Tuning a nanobody against mitochondrial ribosomal protein S34

The target is mitochondrial ribosomal protein S34 from Chloropicon roscoffensis, possibly just one domain of it: MAAPLKQGVKLFEIVKKLPGLGIGRTVTRVTWPSDSYWRIVDVKPKVDGNSGKIWGYKVWKGEKQTSDHCKVFGSAKKVWTLLPKDAHPEKL

The starting binder is a 114-residue nanobody: QVQLVESGGGLVQAGGSLRLSCAASGSISSDDTMGWYRQAPGKQRELVAAIEGDGSTKYADSVKGRFTLSRDNAKNTVYLQMNSLKPEDTAVYYCNVESDYDYWGQGTQVTVSS

Structure prediction before any mutation:
Amino acid sequence: MAAPLKQGVKLFEIVKKLPGLGIGRTVTRVTWPSDSYWRIVDVKPKVDGNSGKIWGYKVWKGEKQTSDHCKVFGSAKKVWTLLPKDAHPEKL
Amino acid sequence: QVQLVESGGGLVQAGGSLRLSCAASGSISSDDTMGWYRQAPGKQRELVAAIEGDGSTKYADSVKGRFTLSRDNAKNTVYLQMNSLKPEDTAVYYCNVESDYDYWGQGTQVTVSS
């Protein structure tokens, strides 16, 4: 029997509480395997400070999926969680 | 569980056109992001085109104006119309659905001869 699905939050709810708006941190969907995540590259809050645009790149099963970054897909869905700071250190 | 089946790849001369299809089986939501990536030999996989649940699209700069992504939600299918093909478009093209899991097709080869 699978465990009950843990509920995540909208991505901006995570980043708005982080130092530097979470740039450089990794986030994932609560249903994704542990080696899969998005790394946050930029965050542009709206005037109200409670929503905004978030860019990053996806790593799926340990492999970066693009050579560049893009807007994080599905950021408004309540599916996100923050990974520990040292879970995926950057190369170099 | 979702399975993705790509079709429409093949060999075409430069300047030609192909239409790729990706049919999804299983449970997908109309608000899941669907799209296409490609990988040429010796290169990193790159995003080609994606369509989000709200219908907004993104294209790689190298394909803008030549490729058009569309989705038929009734058939759970996305289409990539590729026009004005160039030899540098040669790659394996992979369908992707980003949902509760990241689903990938097995890929379809596109070869553009000069």
């Amino acid at each position: 029997m699978a465990a009950p699905l843990k509920q995540g939050v909208k991505l901006f709810e995570i980043v708005k509480k982080l130092p530097g708006l979470g740039i450089g941190r990794t986030v994932t969907r609560v249903t994704w395997p542990s080696d899969s995540y998005w790394r946050i590259v930029d965050v542009k809050p709206k005037v109200d400070g409670n929503s905004g645009k978030i860019w990053g790149y996806k790593v799926w099963k340990g492999e970066k999926q693009t050579s560049d970054h893009c807007k994080v897909f599905g950021s408004a869905k309540k599916v996100w969680t923050l990974l520990p700071k040292d879970a995926h250190p950057e190369k170099l | 569980q979702v399975q993705l089946v790509e079709s429409g790849g093949g060999l075409v001369q430069a300047g030609g056109s192909l239409r790729l299809s990706c049919a999804a089986s299983g449970s997908i939501s109309s608000d899941d992001t669907m799209g296409w990536y490609r990988q040429a030999p010796g290169k990193q996989r790159e995003l080609v085109a994606a369509i989000e649940g709200d219908g907004s699209t993104k294209y790689a700069d190298s394909v803008k104006g030549r490729f058009t992504l569309s989705r038929d939600n009734a058939k759970n299918t996305v289409y990539l119309q590729m026009n004005s093909l160039k030899p540098e478009d040669t790659a394996v093209y992979y369908c992707n659905v980003e949902s509760d899991y990241d689903y990938w097709g097995q890929g379809t080869q596109v070869t553009v001869s000069s």

The site combines the target's strand residues R29, W38 and K58 with loop residues including T31, W32, W60, Q65, K71, F73 and K77, making a basic surface studded with aromatic rings. Numbering is sequential along each chain, without an antibody scheme. Nothing here is measured in a lab: all structures and effects are computed. Each step compares one swap in the binder with the reference, the best design so far.

Step 1 is Y101→G in CDR3, and predicted affinity decreases. The tyrosine rests against the target's W60 and hydrogen-bonds to its K61. Glycine has no side chain for either job, though the variant's placement is too uncertain to confirm that explanation.

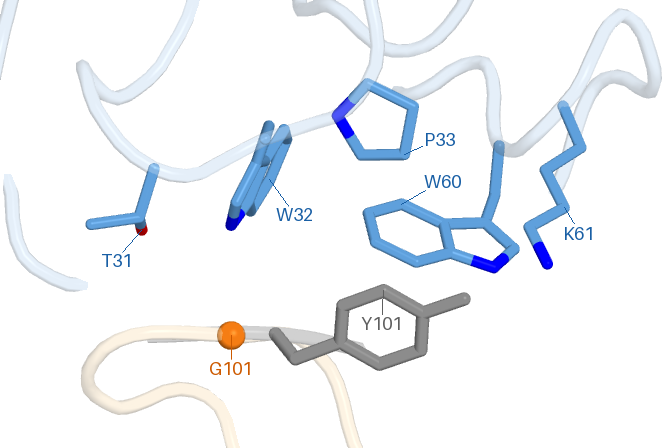
Y101→G near the target's W60 and K61, with the old side chain in gray, the new in orange and target residues in blue. Only one of the repeated predictions is pictured each time, with dashes for its possible hydrogen bonds; only those that persist from model to model count as bonds in the text.

Step 2, D102→T in CDR3, gives weaker predicted binding. The aspartate lies against the target's K58 and W60 and forms a salt bridge with that lysine. No reliable pose emerges for threonine, but the lost charge is a plausible cost.

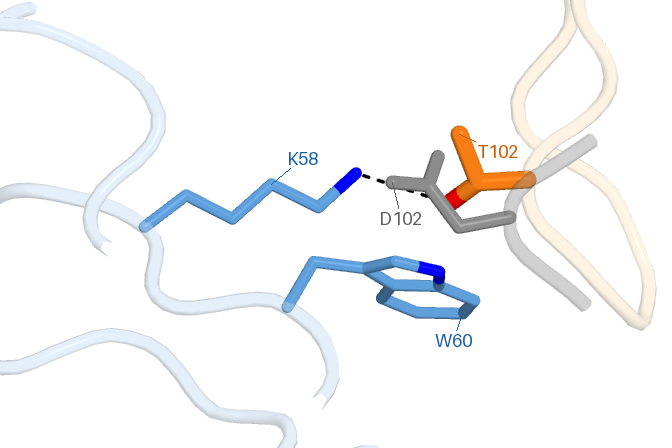
D102→T beside the target's K58 and W60.

In step 3, E98→D in CDR3 is computed to be unfavorable. The glutamate bridges to the target's R29 and K58, hydrogen-bonds to W38, and touches W32 and F73. Aspartate is one carbon shorter and may not reach all these partners, although its position is unresolved.

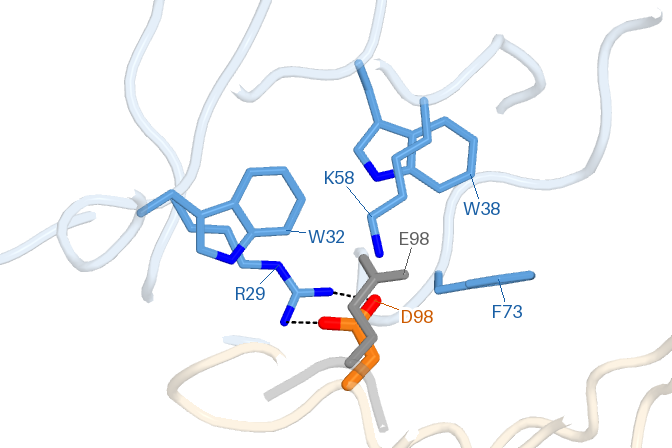
E98→D among the target's R29, W32, W38, K58 and F73.

With S99→D in step 4, predicted affinity is lower. This CDR3 serine hydrogen-bonds through its backbone to the target's R29 and W32. Aspartate could in principle do the same, so these contacts do not explain the decline, and the variant has no dependable pose.

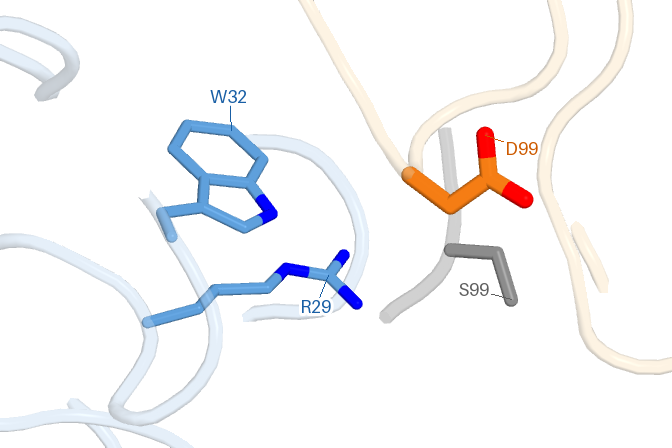
S99→D, laid onto the reference pose, near the target's R29 and W32.

Step 5 tries D102→E, which is expected to reduce affinity. Glutamate retains the charge that pairs with the target's K58 but carries it farther out. The binding geometry is unclear, yet the result suggests that length matters beside K58 and W60.

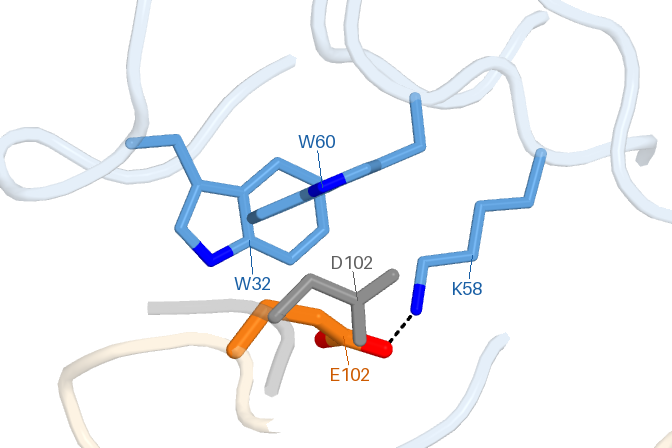
D102→E with the target's W32, K58 and W60.

Predicted binding weakens with T33→S in step 6. This CDR1 threonine leans on the target's F73. Serine keeps the hydroxyl and drops a methyl group, perhaps offering the ring less surface, though the variant cannot be placed with confidence.

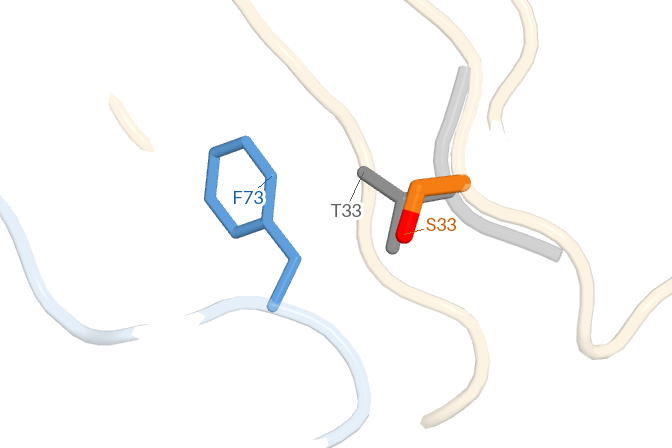
T33→S, laid onto the reference pose, beside the target's F73.

Step 7 makes A50→I in CDR2, and predicted affinity falls. Alanine already touches the target's F73, so branched isoleucine may crowd the ring. Without a trustworthy pose, that remains an inference.

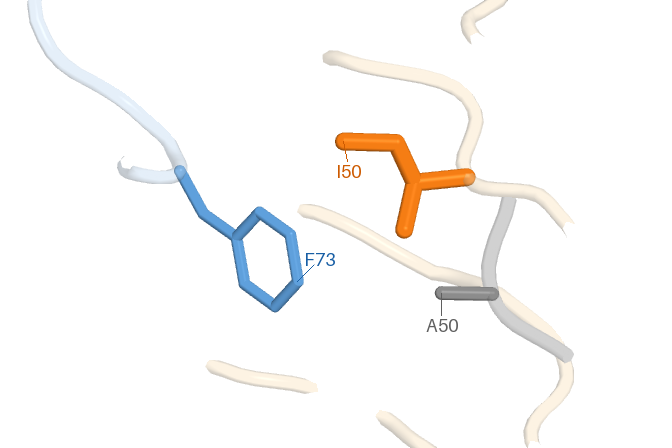
A50→I next to the target's F73.

Y101→A, in step 8, is computed to be unfavorable. A methyl group cannot reproduce the tyrosine's contacts with the target's W60 and K61. That loss may matter in this reference, but how the variant sits is uncertain.

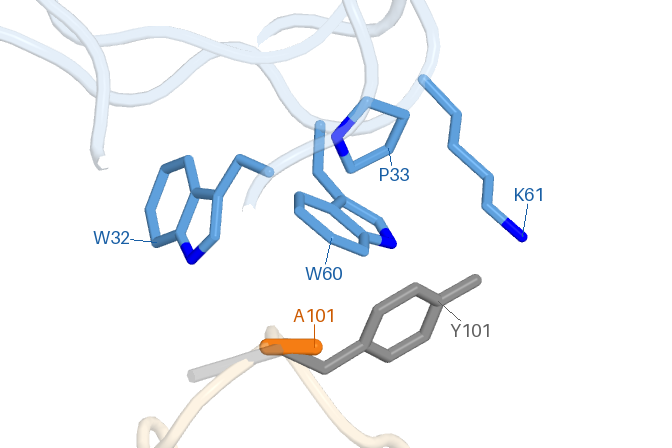
Y101→A, laid onto the reference pose, near the target's W60 and K61.

For E52→V in step 9, predicted binding is weaker. This CDR2 glutamate also lies against the target's F73. Valine is more hydrophobic, but it may lack the reach or charge suited to this basic surface. No firm pose is available to tell.

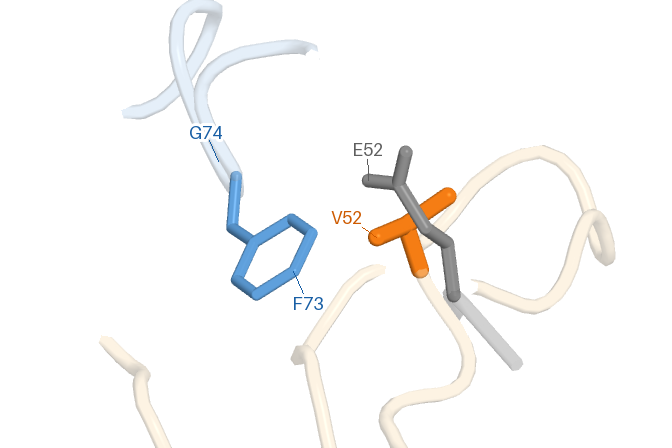
E52→V by the target's F73 and G74.

Step 10, Y101→R, lowers predicted affinity. The ring that meets the target's W60 gives way to a positive charge that its K61 could repel, a tentative reading because the arrangement is poorly defined.

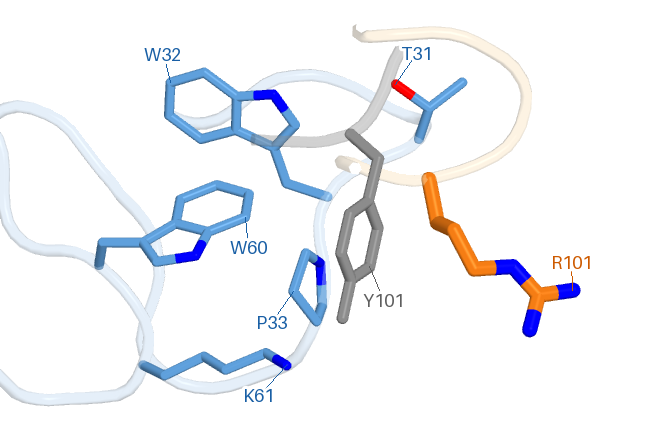
Y101→R near the target's W32, W60 and K61.

In step 11, D102→G is expected to reduce affinity. Glycine removes the side chain that meets the target's K58 and W60, and probably loosens the loop. This variant also lacks a convincing pose.

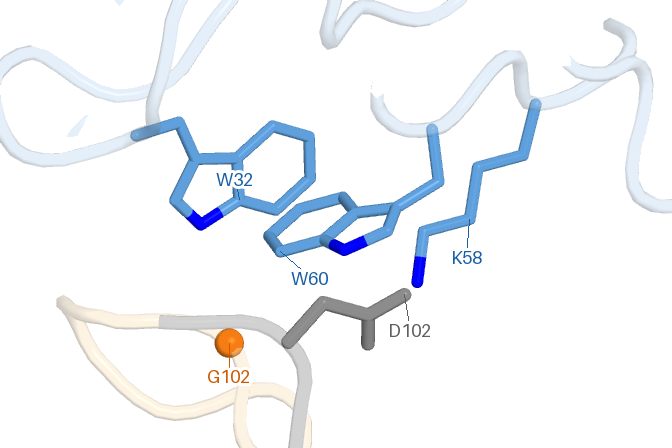
D102→G beside the target's W32, K58 and W60.

Step 12 swaps the binder's own lysine in CDR2, K58→E, and predicted affinity increases. The lysine has no persistent contact with the target, whereas glutamate settles against the target's K71. Trading a positive charge for a negative one there probably relieves repulsion. Elsewhere, the binder's Y101 picks up the target's P33, and the binder's E98 leaves the target's F73. This variant becomes the reference.

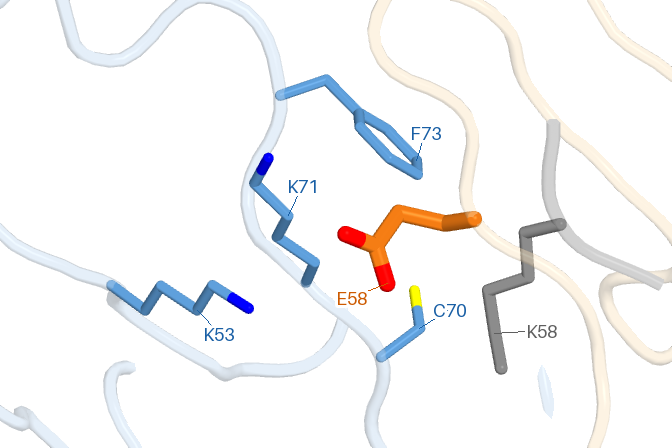
The binder's K58→E near the target's K71 and F73.

With D100→E in step 13, predicted binding is stronger. Both versions of this CDR3 residue touch the target's T31 and hydrogen-bond to it through the backbone, so the local contacts do not explain the gain. A broader adjustment may: the binder's Y37, E98 and D102 gain packing against the target's C70, W38 and K58, respectively, although the binder's E52 loses a salt bridge to the target's K71. The reference now carries both K58→E and D100→E.

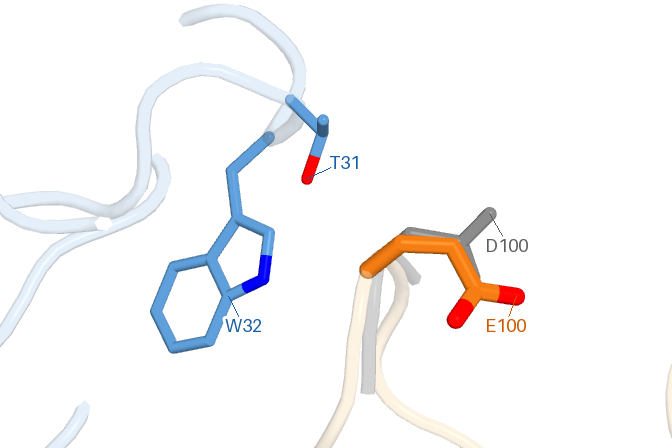
D100→E beside the target's T31 and W32.

Step 14 is T33→V, and predicted affinity drops sharply. Valine still contacts the target's F73. The binder even gains polar links from D31, R45 and E52 to the target's K77, Q65 and K71, while its E98 loses packing against the target's W38. These shifts do not readily account for so large a decline. Since serine also fares worse, position 33 may need threonine's hydroxyl and methyl together.

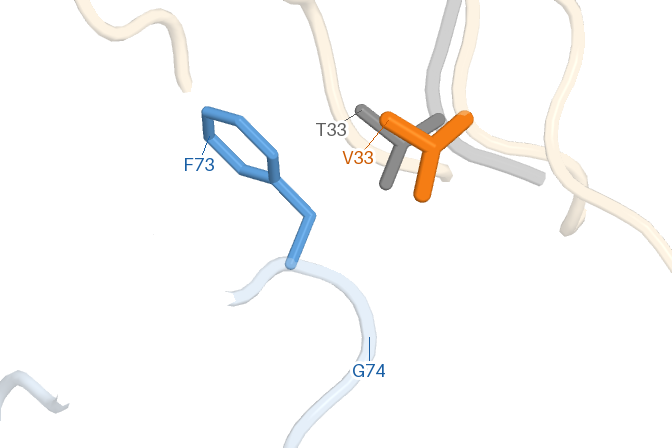
T33→V by the target's F73 and G74.

D102→V in step 15 is computed to be strongly unfavorable. Valine cannot replace the salt bridge to the target's K58, and any hydrophobic contact with W60 seems not to compensate. Its pose remains undetermined.

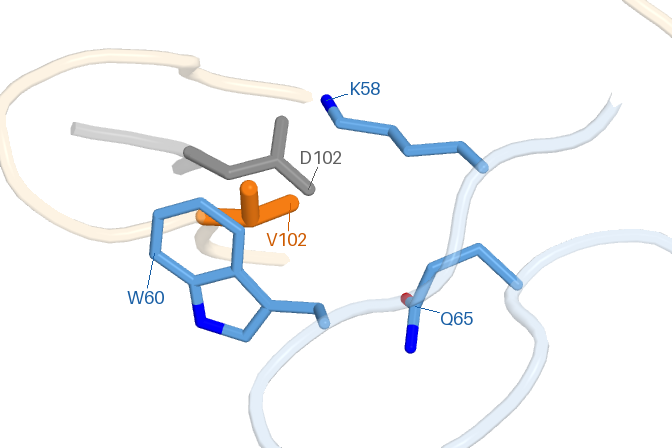
D102→V with the target's K58, W60 and Q65.

Step 16 applies Y101→R to the current reference, and predicted binding is much weaker. Tyrosine contacts the target's P33, W60 and K61, while arginine only grazes T31. The binder's framework residues Y37, Q44 and R45 lose contacts with the target's C70 and S67, although the binder's L47 and E98 gain contacts with the target's Q65 and F73. A bulky positive side chain here may unsettle the wider interface.

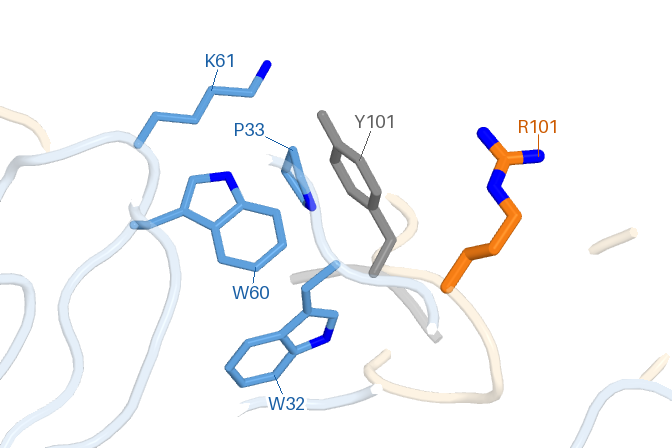
Y101→R near the target's W32, P33, W60 and K61.

In step 17, D102→S gives far lower predicted affinity. Serine is small and polar but offers no charge to the target's K58. The placement is again doubtful, but all the swaps here point to a need for both aspartate's charge and its short reach.

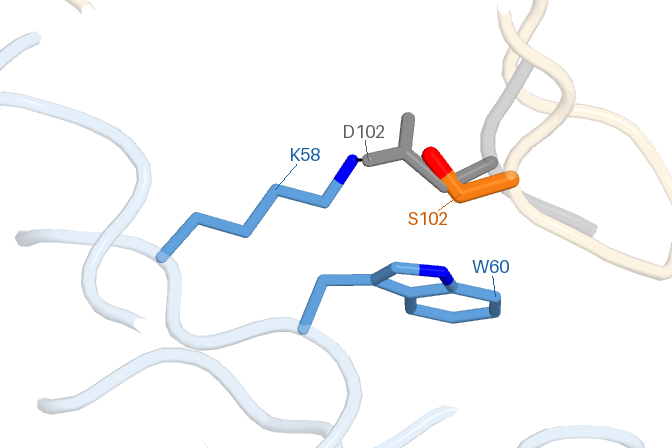
D102→S beside the target's K58 and W60.

Step 18 applies Y101→G to the current reference, and predicted affinity rises. The tyrosine's contacts with the target's P33, W60 and K61 give way to faint brushes with W32 and W60, while the binder's E58 gains a salt bridge to the target's K71. The same swap is unfavorable in the step 1 prediction, so its effect depends on the rest of the sequence. With E58 and E100 in the binder, a more flexible CDR3 may allow a better overall fit. The swap is kept.

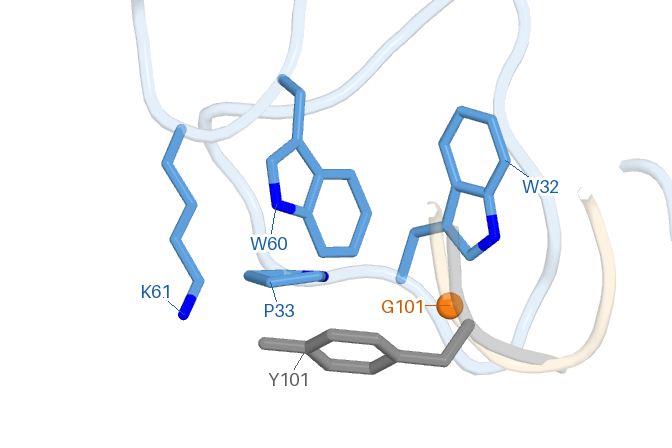
Y101→G near the target's W32, P33, W60 and K61.

The best design carries K58→E, D100→E and Y101→G: QVQLVESGGGLVQAGGSLRLSCAASGSISSDDTMGWYRQAPGKQRELVAAIEGDGSTEYADSVKGRFTLSRDNAKNTVYLQMNSLKPEDTAVYYCNVESEGDYWGQGTQVTVSS

Its predicted affinity is far higher than that of the starting nanobody, although the modelled interface is only moderately certain.

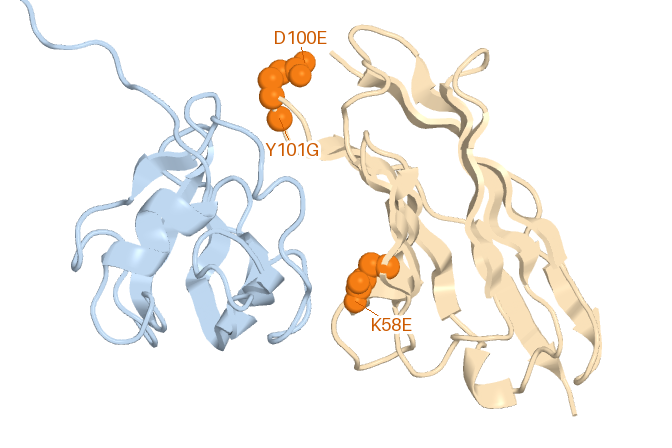
The final complex, with the target pale blue, the binder pale orange and side chains that differ from the start as orange spheres.

The predictions favor a binder that meets this target's lysines with acids of the right length. The binder's E98 and D102 both pair with the target's K58 while lying against its tryptophans, and exchanging either for the other acid is unfavorable. Glutamate is preferred over lysine at binder position 58, facing the target's K71, and over aspartate at position 100, beside the target's T31.

Around the target's F73, the binder's T33, L47, A50, E52 and E58 supply the packing, and the predictions favor leaving T33, A50 and E52 as they are. The binder's D31 and S99 add backbone hydrogen bonds, with serine preferred over aspartate at 99. Its framework residues Y37, Q44, R45 and W104 meet the target's loop from K64 to C70, though none is tested by a swap.

The predictions argue against positive charge at binder positions 58 and 101, neutral side chains at 102, and the more hydrophobic replacements tried around the target's F73. They favor glycine at 101 only in the design that already has glutamates at 58 and 100.